Changes to a nanobody against a YcfA family protein

Target, a YcfA family protein: MAKLPNPTGEELIAALQKIGFCVIRQKGSHVRMKHEDNRVVSIPVHAGKTIGKGLLLKILRDTDLSKDELLDILR

Starting nanobody, numbered sequentially along its chain: QLQLVESGGGLVQAGGSMRLSCAASGSISYVQVGWHRQAPGKQRELVAAIFGENTYYDDSVKGRFTISRDNTKNTVYLQMNSLKVEDTAVYYCARFVLEGGRFTHYWGQGTQVTVSS

The two are predicted to dock like this:
């Protein structure tokens, strides 16, 4: 069973870009990303801060990623 | 200081074609570059974007516009075909960069595209 990682917002955005999510706008510290298949997600970016576990699980649901897939793109 | 310079806009008849260029003063190999447009009285909207091998197109331009990149010239292109009057807007090149945990967005000054019927 893969453990849930602790990425920063910056690390997560970079990982999602590898699989085709593009930044479409920013409001404050939140970056909105969209994929050609219409998946949409919002990622908070704060220098040096990791994304909380609850929000990360919501992001996995919004991006339709498993924990293993997320770990793979974070590498 | 990173700069983006758009060029290639102008007047074109509906059904015509036009190519926009966005020249960057620094490397664009590892960043998302996008074309946004703003028609009079409308909000600026993302039209197309490129990052690595991945591209994104707004539904309003799919099949008509093609975004591409020349890494040796640090330039991104937007090929616009089958232009419509509703494509009339100021087109902006934008670069999205995450640096040290901070989001930084760089915009060009814009280039006008006018499509006449």
């Amino acid at each position: 069973m893969a453990k849930l990682p602790n990425p920063t917002g910056e690390e997560l955005i970079a990982a999602l870009q590898k699989i085709g999510f593009c930044v479409i706008r920013q409001k404050g510290s939140h970056v909105r990303m969209k994929h050609e298949d219409n998946r949409v997600v919002s990622i908070p970016v704060h220098a040096g801060k990791t994304i909380g576990k609850g929000l990360l699980l919501k992001i996995l649901r919004d991006t339709d990623l498993s924990k293993d897939e997320l770990l793979d793109i974070l590498r | 200081q990173l700069q983006l310079v758009e060029s290639g806009g102008g007047l074109v008849q509906a059904g015509g074609s036009m190519r926009l260029s966005c020249a960057a003063s620094g490397s664009i190999s590892y960043v998302q570059v996008g074309w946004h447009r703003q028609a009079p009285g409308k909000q600026r909207e993302l039209v197309a974007a490129i990052f690595g091998e991945n591209t994104y197109y707004d539904d309003s331009v799919k099949g008509r516009f093609t975004i591409s990149r020349d890494n040796t010239k640090n330039t991104v292109y937007l090929q616009m075909n089958s232009l419509k009057v509703e494509d009339t807007a100021v087109y902006y090149c934008a670069r999205f960069v995450l640096e040290g945990g901070r989001f930084t967005h760089y915009w060009g000054q814009g280039t006008q595209v006018t499509v006449s019927s």

All structures and binding effects described here were predicted by computation, and none was measured.

Candidate 1. Changing the binder's Q to W at position 32 and F to L at position 103 was predicted to leave affinity about the same. In CDR1, W32 gave up a hydrogen bond to the backbone of target V23 and lay against Q17 and C22. In CDR3, L103 gained a backbone hydrogen bond to target Q26, so losses and gains may have balanced. The starting design remained the baseline.

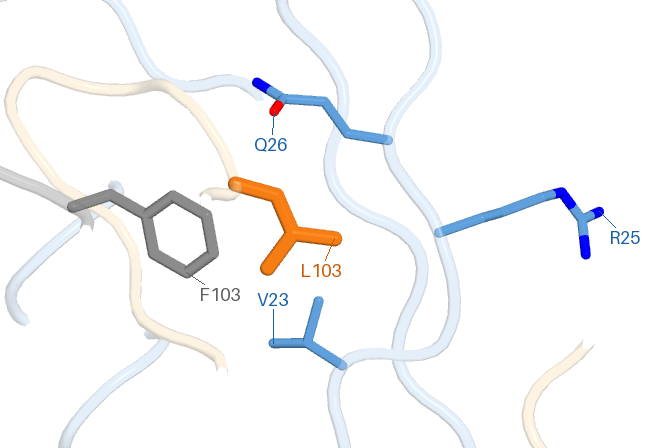
F to L at position 103 near target V23, R25 and Q26, with the old binder overlaid on the new pose (old side chain gray, new orange, target blue). The close-ups each come from a single predicted structure, whose polar contacts are dashed; the text follows the consensus of the predictions, so the two can differ.

Candidate 2. The binder with F to R at position 96 was predicted to grip the target far less tightly. F96 in CDR3 had rested against target V23, whereas the variant could not be placed reliably. A charged side chain probably suited this nonpolar spot poorly.

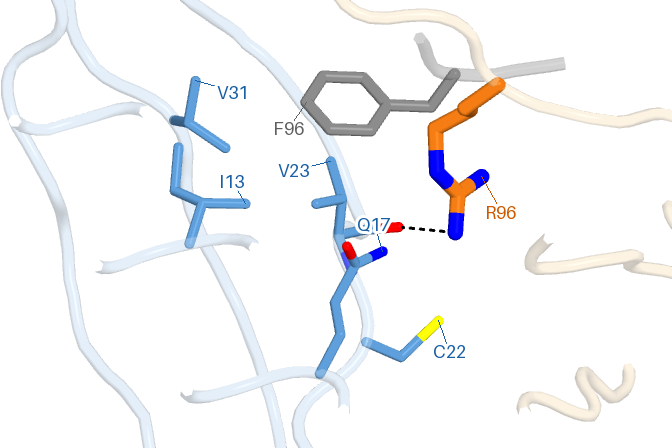
F to R at position 96, with target I13, Q17, C22, V23 and V31.

Candidate 3. The binder was altered from H to W at position 105, and its modelled grip tightened. H105 in CDR3 had made no stable contact, but W105 packed against target V23 and hydrogen-bonded to Q26. Its larger ring, which carries a hydrogen-bond donor, apparently reached both residues on this strand. This became the baseline.

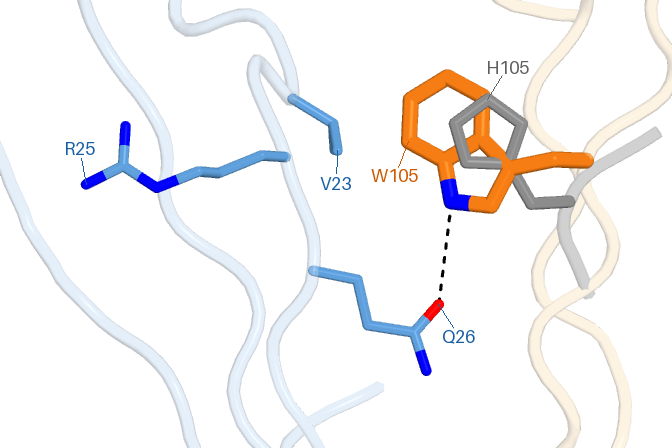
H to W at position 105, with target V23, R25 and Q26.

Candidate 4. When I to V at position 28 and E to G at position 53 were introduced, the predicted complex was tighter. Neither position, in CDR1 and CDR2 respectively, held a steady contact before or after. Binder F51, however, gained contacts with target G20, F21 and C22, while binder K62 lost its salt bridge to target E36. The loops may have settled differently, though neither change could be credited alone. Both were carried forward.

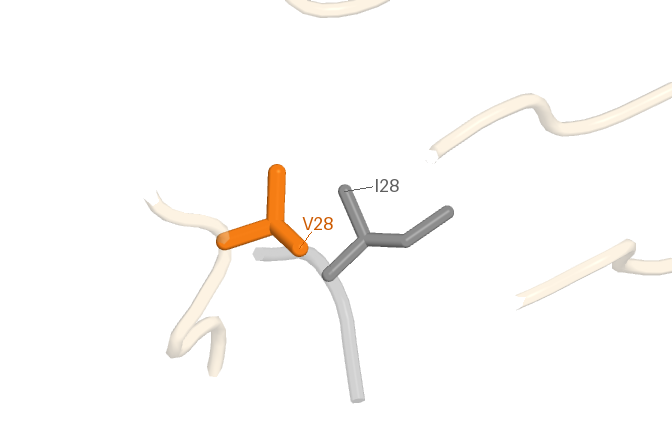
I to V at position 28, with the old binder overlaid on the new pose and no target residue close enough to draw.

Candidate 5. Swapping Y to R at position 57 and W to Y at position 105 gave a weaker predicted binder. R57 in CDR2 kept the backbone hydrogen bond to target E36 and added a salt bridge. Y105 only grazed the target and lacked the bond to its Q26, and binder F51 lost its recently gained contacts. These losses seemingly outweighed the new charge pair.

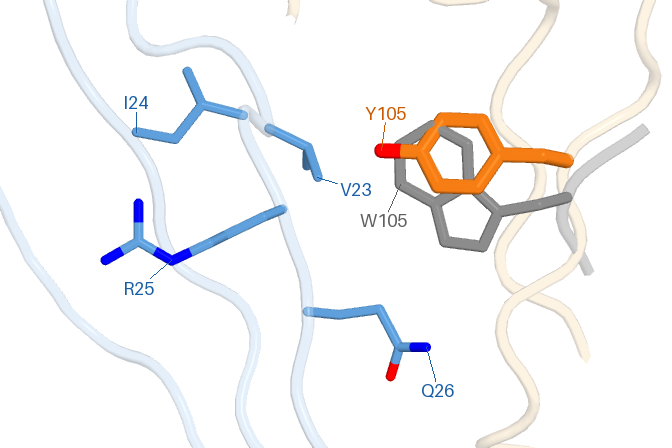
W to Y at position 105, with target V23, I24, R25 and Q26.

Candidate 6. Relative to the baseline, Y to R at position 56 with Y to N at position 57 was expected to bind worse. Y56 in CDR2 had spanned target C22, I24, K34 and E36. R56 packed only against C22 and put a positive charge near target K34, while N57 lost the hydrogen bond to target E36. Lost contact and repulsion could both have contributed.

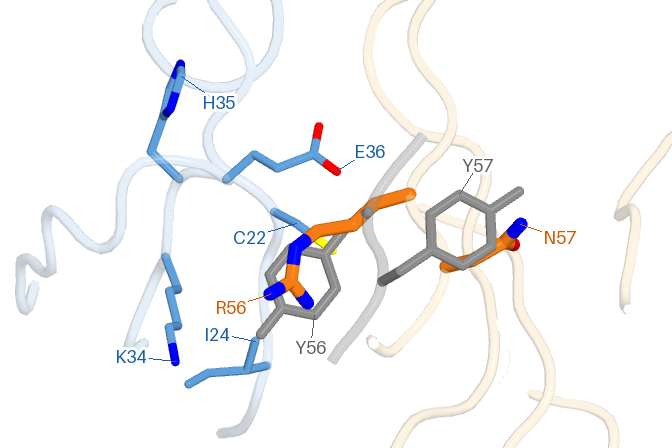
Y to R at position 56 and Y to N at position 57, with target C22, I24, K34 and E36.

Candidate 7. Changing V to T at position 33 and F to L at position 96 boosted predicted affinity. Position 33 in CDR1 had no steady contact in either form, and L96 preserved the nonpolar contact with target V23. Binder F103 gained target E10 and I13 as binder L98 left I13, suggesting that CDR3 had repacked. The two changes entered the baseline together, their separate effects unknown.

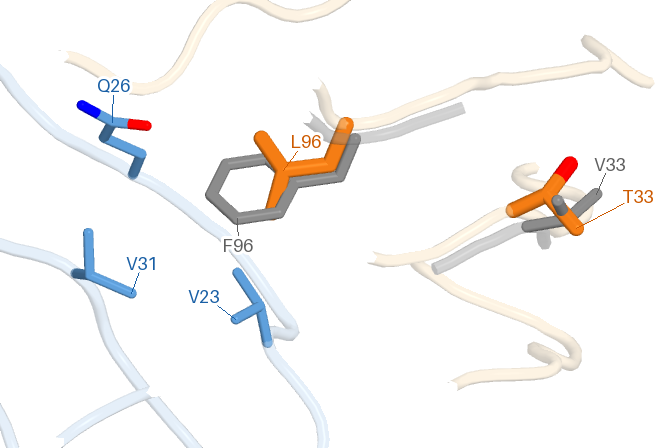
F to L at position 96 and V to T at position 33, with target V23, Q26 and V31.

Candidate 8. The form with Q to V at position 32 and N to D at position 54 was predicted to hold the target far less tightly. Binder Q32 had hydrogen-bonded to target Q17 and the V23 backbone, and binder N54 to the Q17 backbone. No reliable structure emerged, but neither new side chain normally donates hydrogen bonds, which may have mattered.

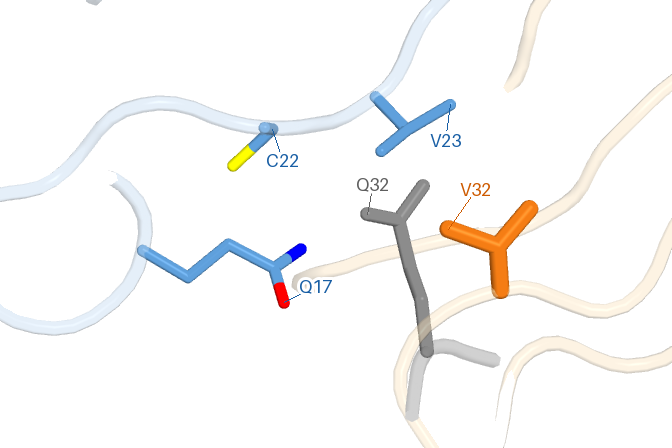
Q to V at position 32, with target Q17, C22 and V23.

Candidate 9. The binder was altered from Y to H at position 57, and its computed grip stayed about as it was. Both residues bonded to target E36 through their own backbone, which probably explained the tolerance. New contacts elsewhere, including binder D59 with target N38, brought no clear benefit, and the baseline stood.

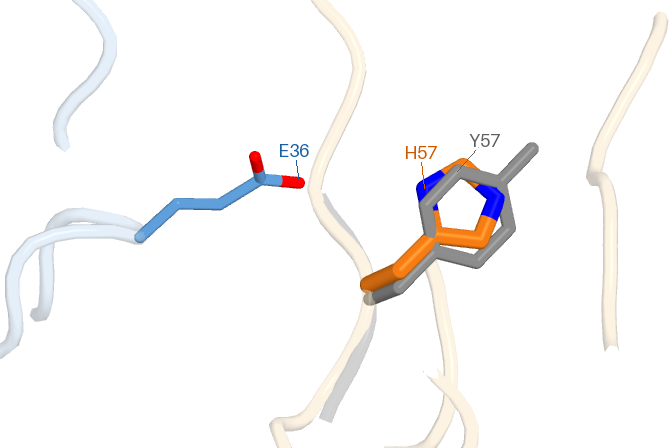
Y to H at position 57, with target E36.

Candidate 10. When F to H at position 51 was introduced, the modelled complex was weaker. F51 in CDR2 had covered target Q17, G20, F21 and C22, but H51 retained only Q17. The smaller, more polar ring seemed a poorer match for this largely nonpolar patch.

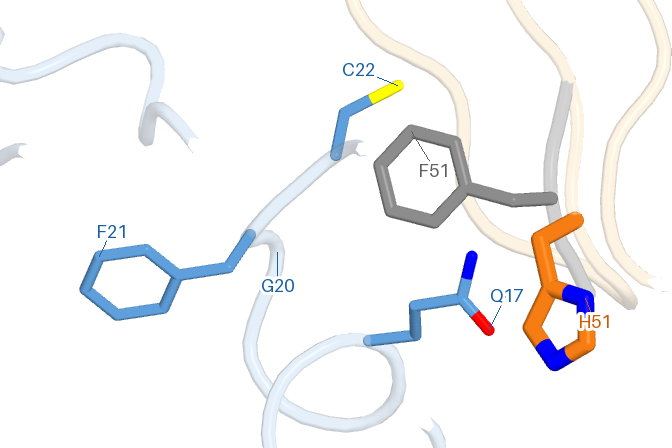
F to H at position 51, with target Q17, G20, F21 and C22.

Candidate 11. With Q to G at position 32 and Y to N at position 56 swapped in, predicted binding ended up far weaker. The complex could not be modelled with confidence. Removing both the amide that bonded to target Q17 and V23 and the ring that covered target C22 and I24 probably cost too much of the interface.

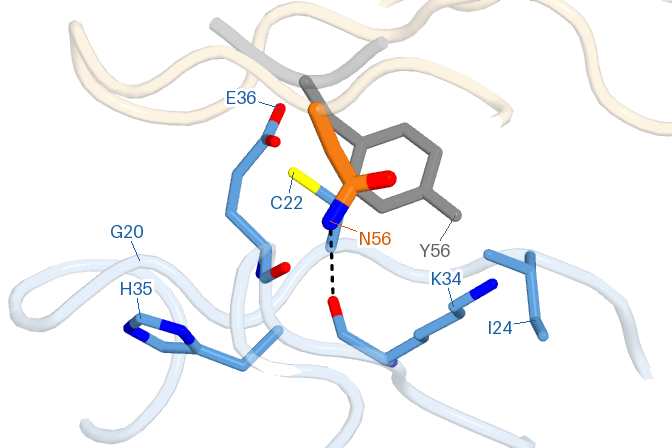
Y to N at position 56, with target C22, I24, K34 and E36.

Candidate 12. Compared with the baseline, F to Y at position 51 with L to I at position 98 was expected to bind worse. Y51 kept the ring's contacts and added a hydrogen bond to the backbone of target G20, and I98 still touched target E10. Binder K62 stopped packing against target E36, but the contacts did not clearly explain the result.

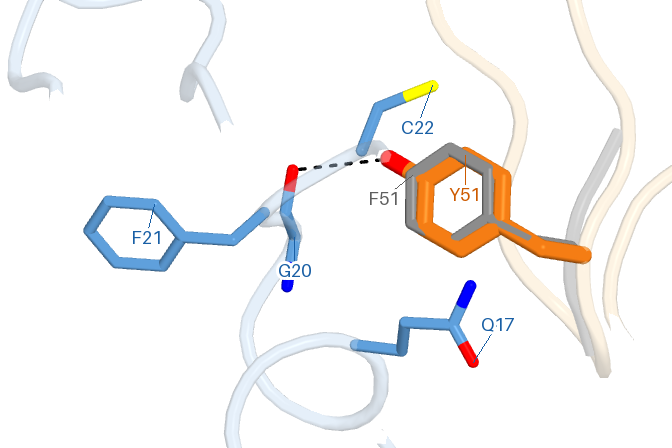
F to Y at position 51, with target Q17, G20, F21 and C22.

Candidate 13. Changing G to Y at position 101 and W to M at position 105 compromised predicted affinity. In CDR3, Y101 rested on target H46 and A47, where glycine had only skimmed the surface. M105, however, lost hold of target V23 and Q26. Its flexible chain apparently could not replace the broad ring and its hydrogen bond.

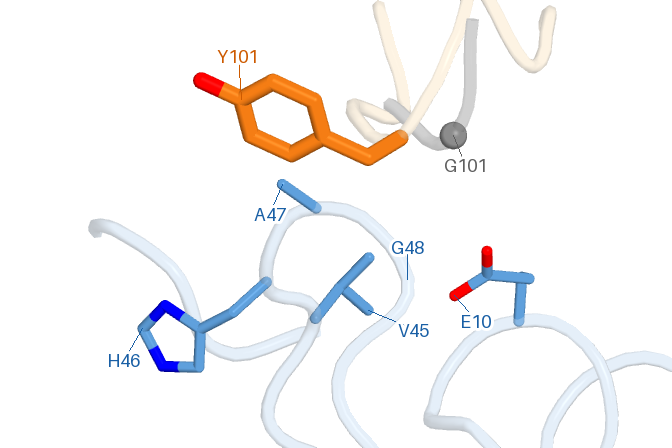
G to Y at position 101, with target E10, V45, H46 and A47.

Candidate 14. The binder carrying Q to I at position 32 and W to M at position 105 was predicted to grip far less tightly. No dependable pose was found. The old side chains had flanked target V23 and made hydrogen bonds to Q17, V23 and Q26, which the nonpolar replacements presumably could not supply.

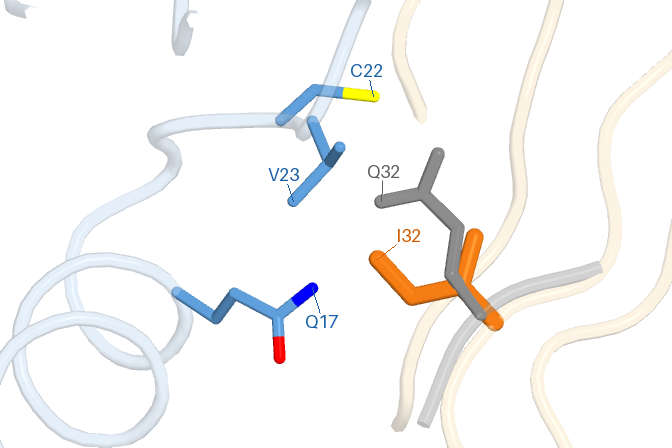
Q to I at position 32, overlaid on the earlier design's pose, with target Q17, C22 and V23.

Candidate 15. The binder was altered from V to A at position 31 and from Y to R at position 56, and its modelled grip loosened greatly. A31 in CDR1 turned a glancing contact with target Q17 into a backbone hydrogen bond. R56 again lost most of the tyrosine's packing and sat near target K34, while binder L46 and Y57 lost contacts with target I24 and E36, respectively. As in candidate 6, arginine was a likely cause, though it was not tested alone.

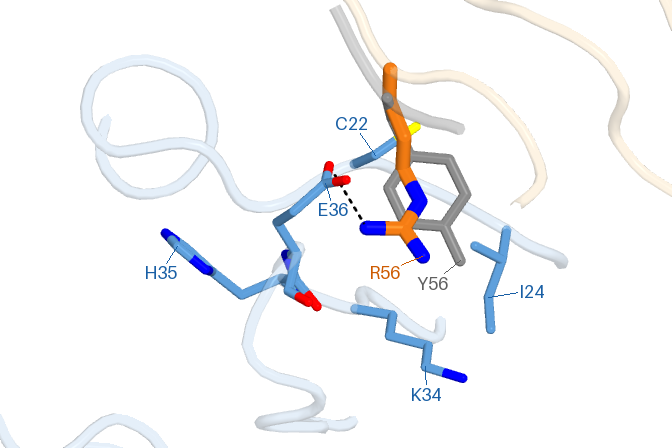
Y to R at position 56, with target C22, I24, K34 and E36.

Candidate 16. When Q to F at position 32 and A to F at position 49 were introduced, the predicted complex was far weaker. A49 in CDR2 had just brushed target C22, and binder Q32 had bonded to neighbouring V23. Two bulky rings may have crowded this strand, but there was no trustworthy structure to confirm it.

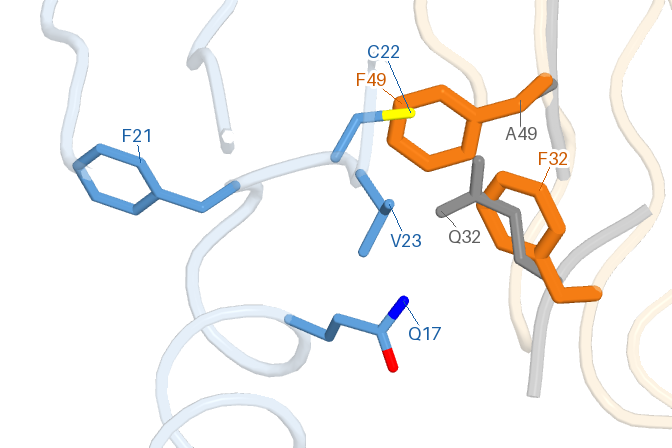
Q to F at position 32 and A to F at position 49, overlaid on the earlier design's pose, with target Q17, F21, C22 and V23.

Candidate 7 was the best design and was predicted to bind far better than the start. It carried I to V at position 28, V to T at position 33, E to G at position 53, F to L at position 96 and H to W at position 105.

Final sequence: QLQLVESGGGLVQAGGSMRLSCAASGSVSYVQTGWHRQAPGKQRELVAAIFGGNTYYDDSVKGRFTISRDNTKNTVYLQMNSLKVEDTAVYYCARLVLEGGRFTWYWGQGTQVTVSS

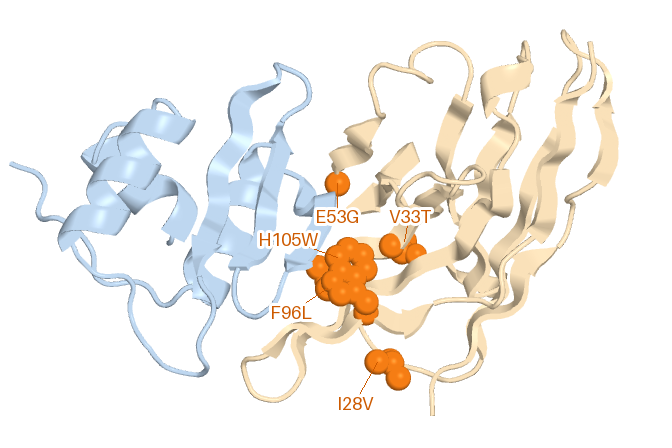
The whole final complex, with the target pale blue, the binder pale orange and side chains that differ from the start as orange spheres.

Overall, the predictions favored a binder that covered the target strand from C22 to Q26 with nonpolar side chains and well-placed hydrogen bonds. On the binder, that meant F51 over target Q17 and G20 to C22, Y56 across target C22, I24, K34 and E36, a nonpolar residue such as L96 against target V23, and W105 reaching target V23 and Q26. Binder Q32 and N54 supplied hydrogen bonds, although they were changed only alongside other positions and W32 was tolerated in one pairing. Position 57, bonding through its backbone, accepted Y or H.

The predictions disfavored arginine at binder position 96 and a more polar ring at 51. In paired changes, they also disfavored R or N at 56, smaller side chains at 105, and V, G, I or F at 32. An added salt bridge or hydrogen bond did not ensure better predicted binding, especially when established packing was lost.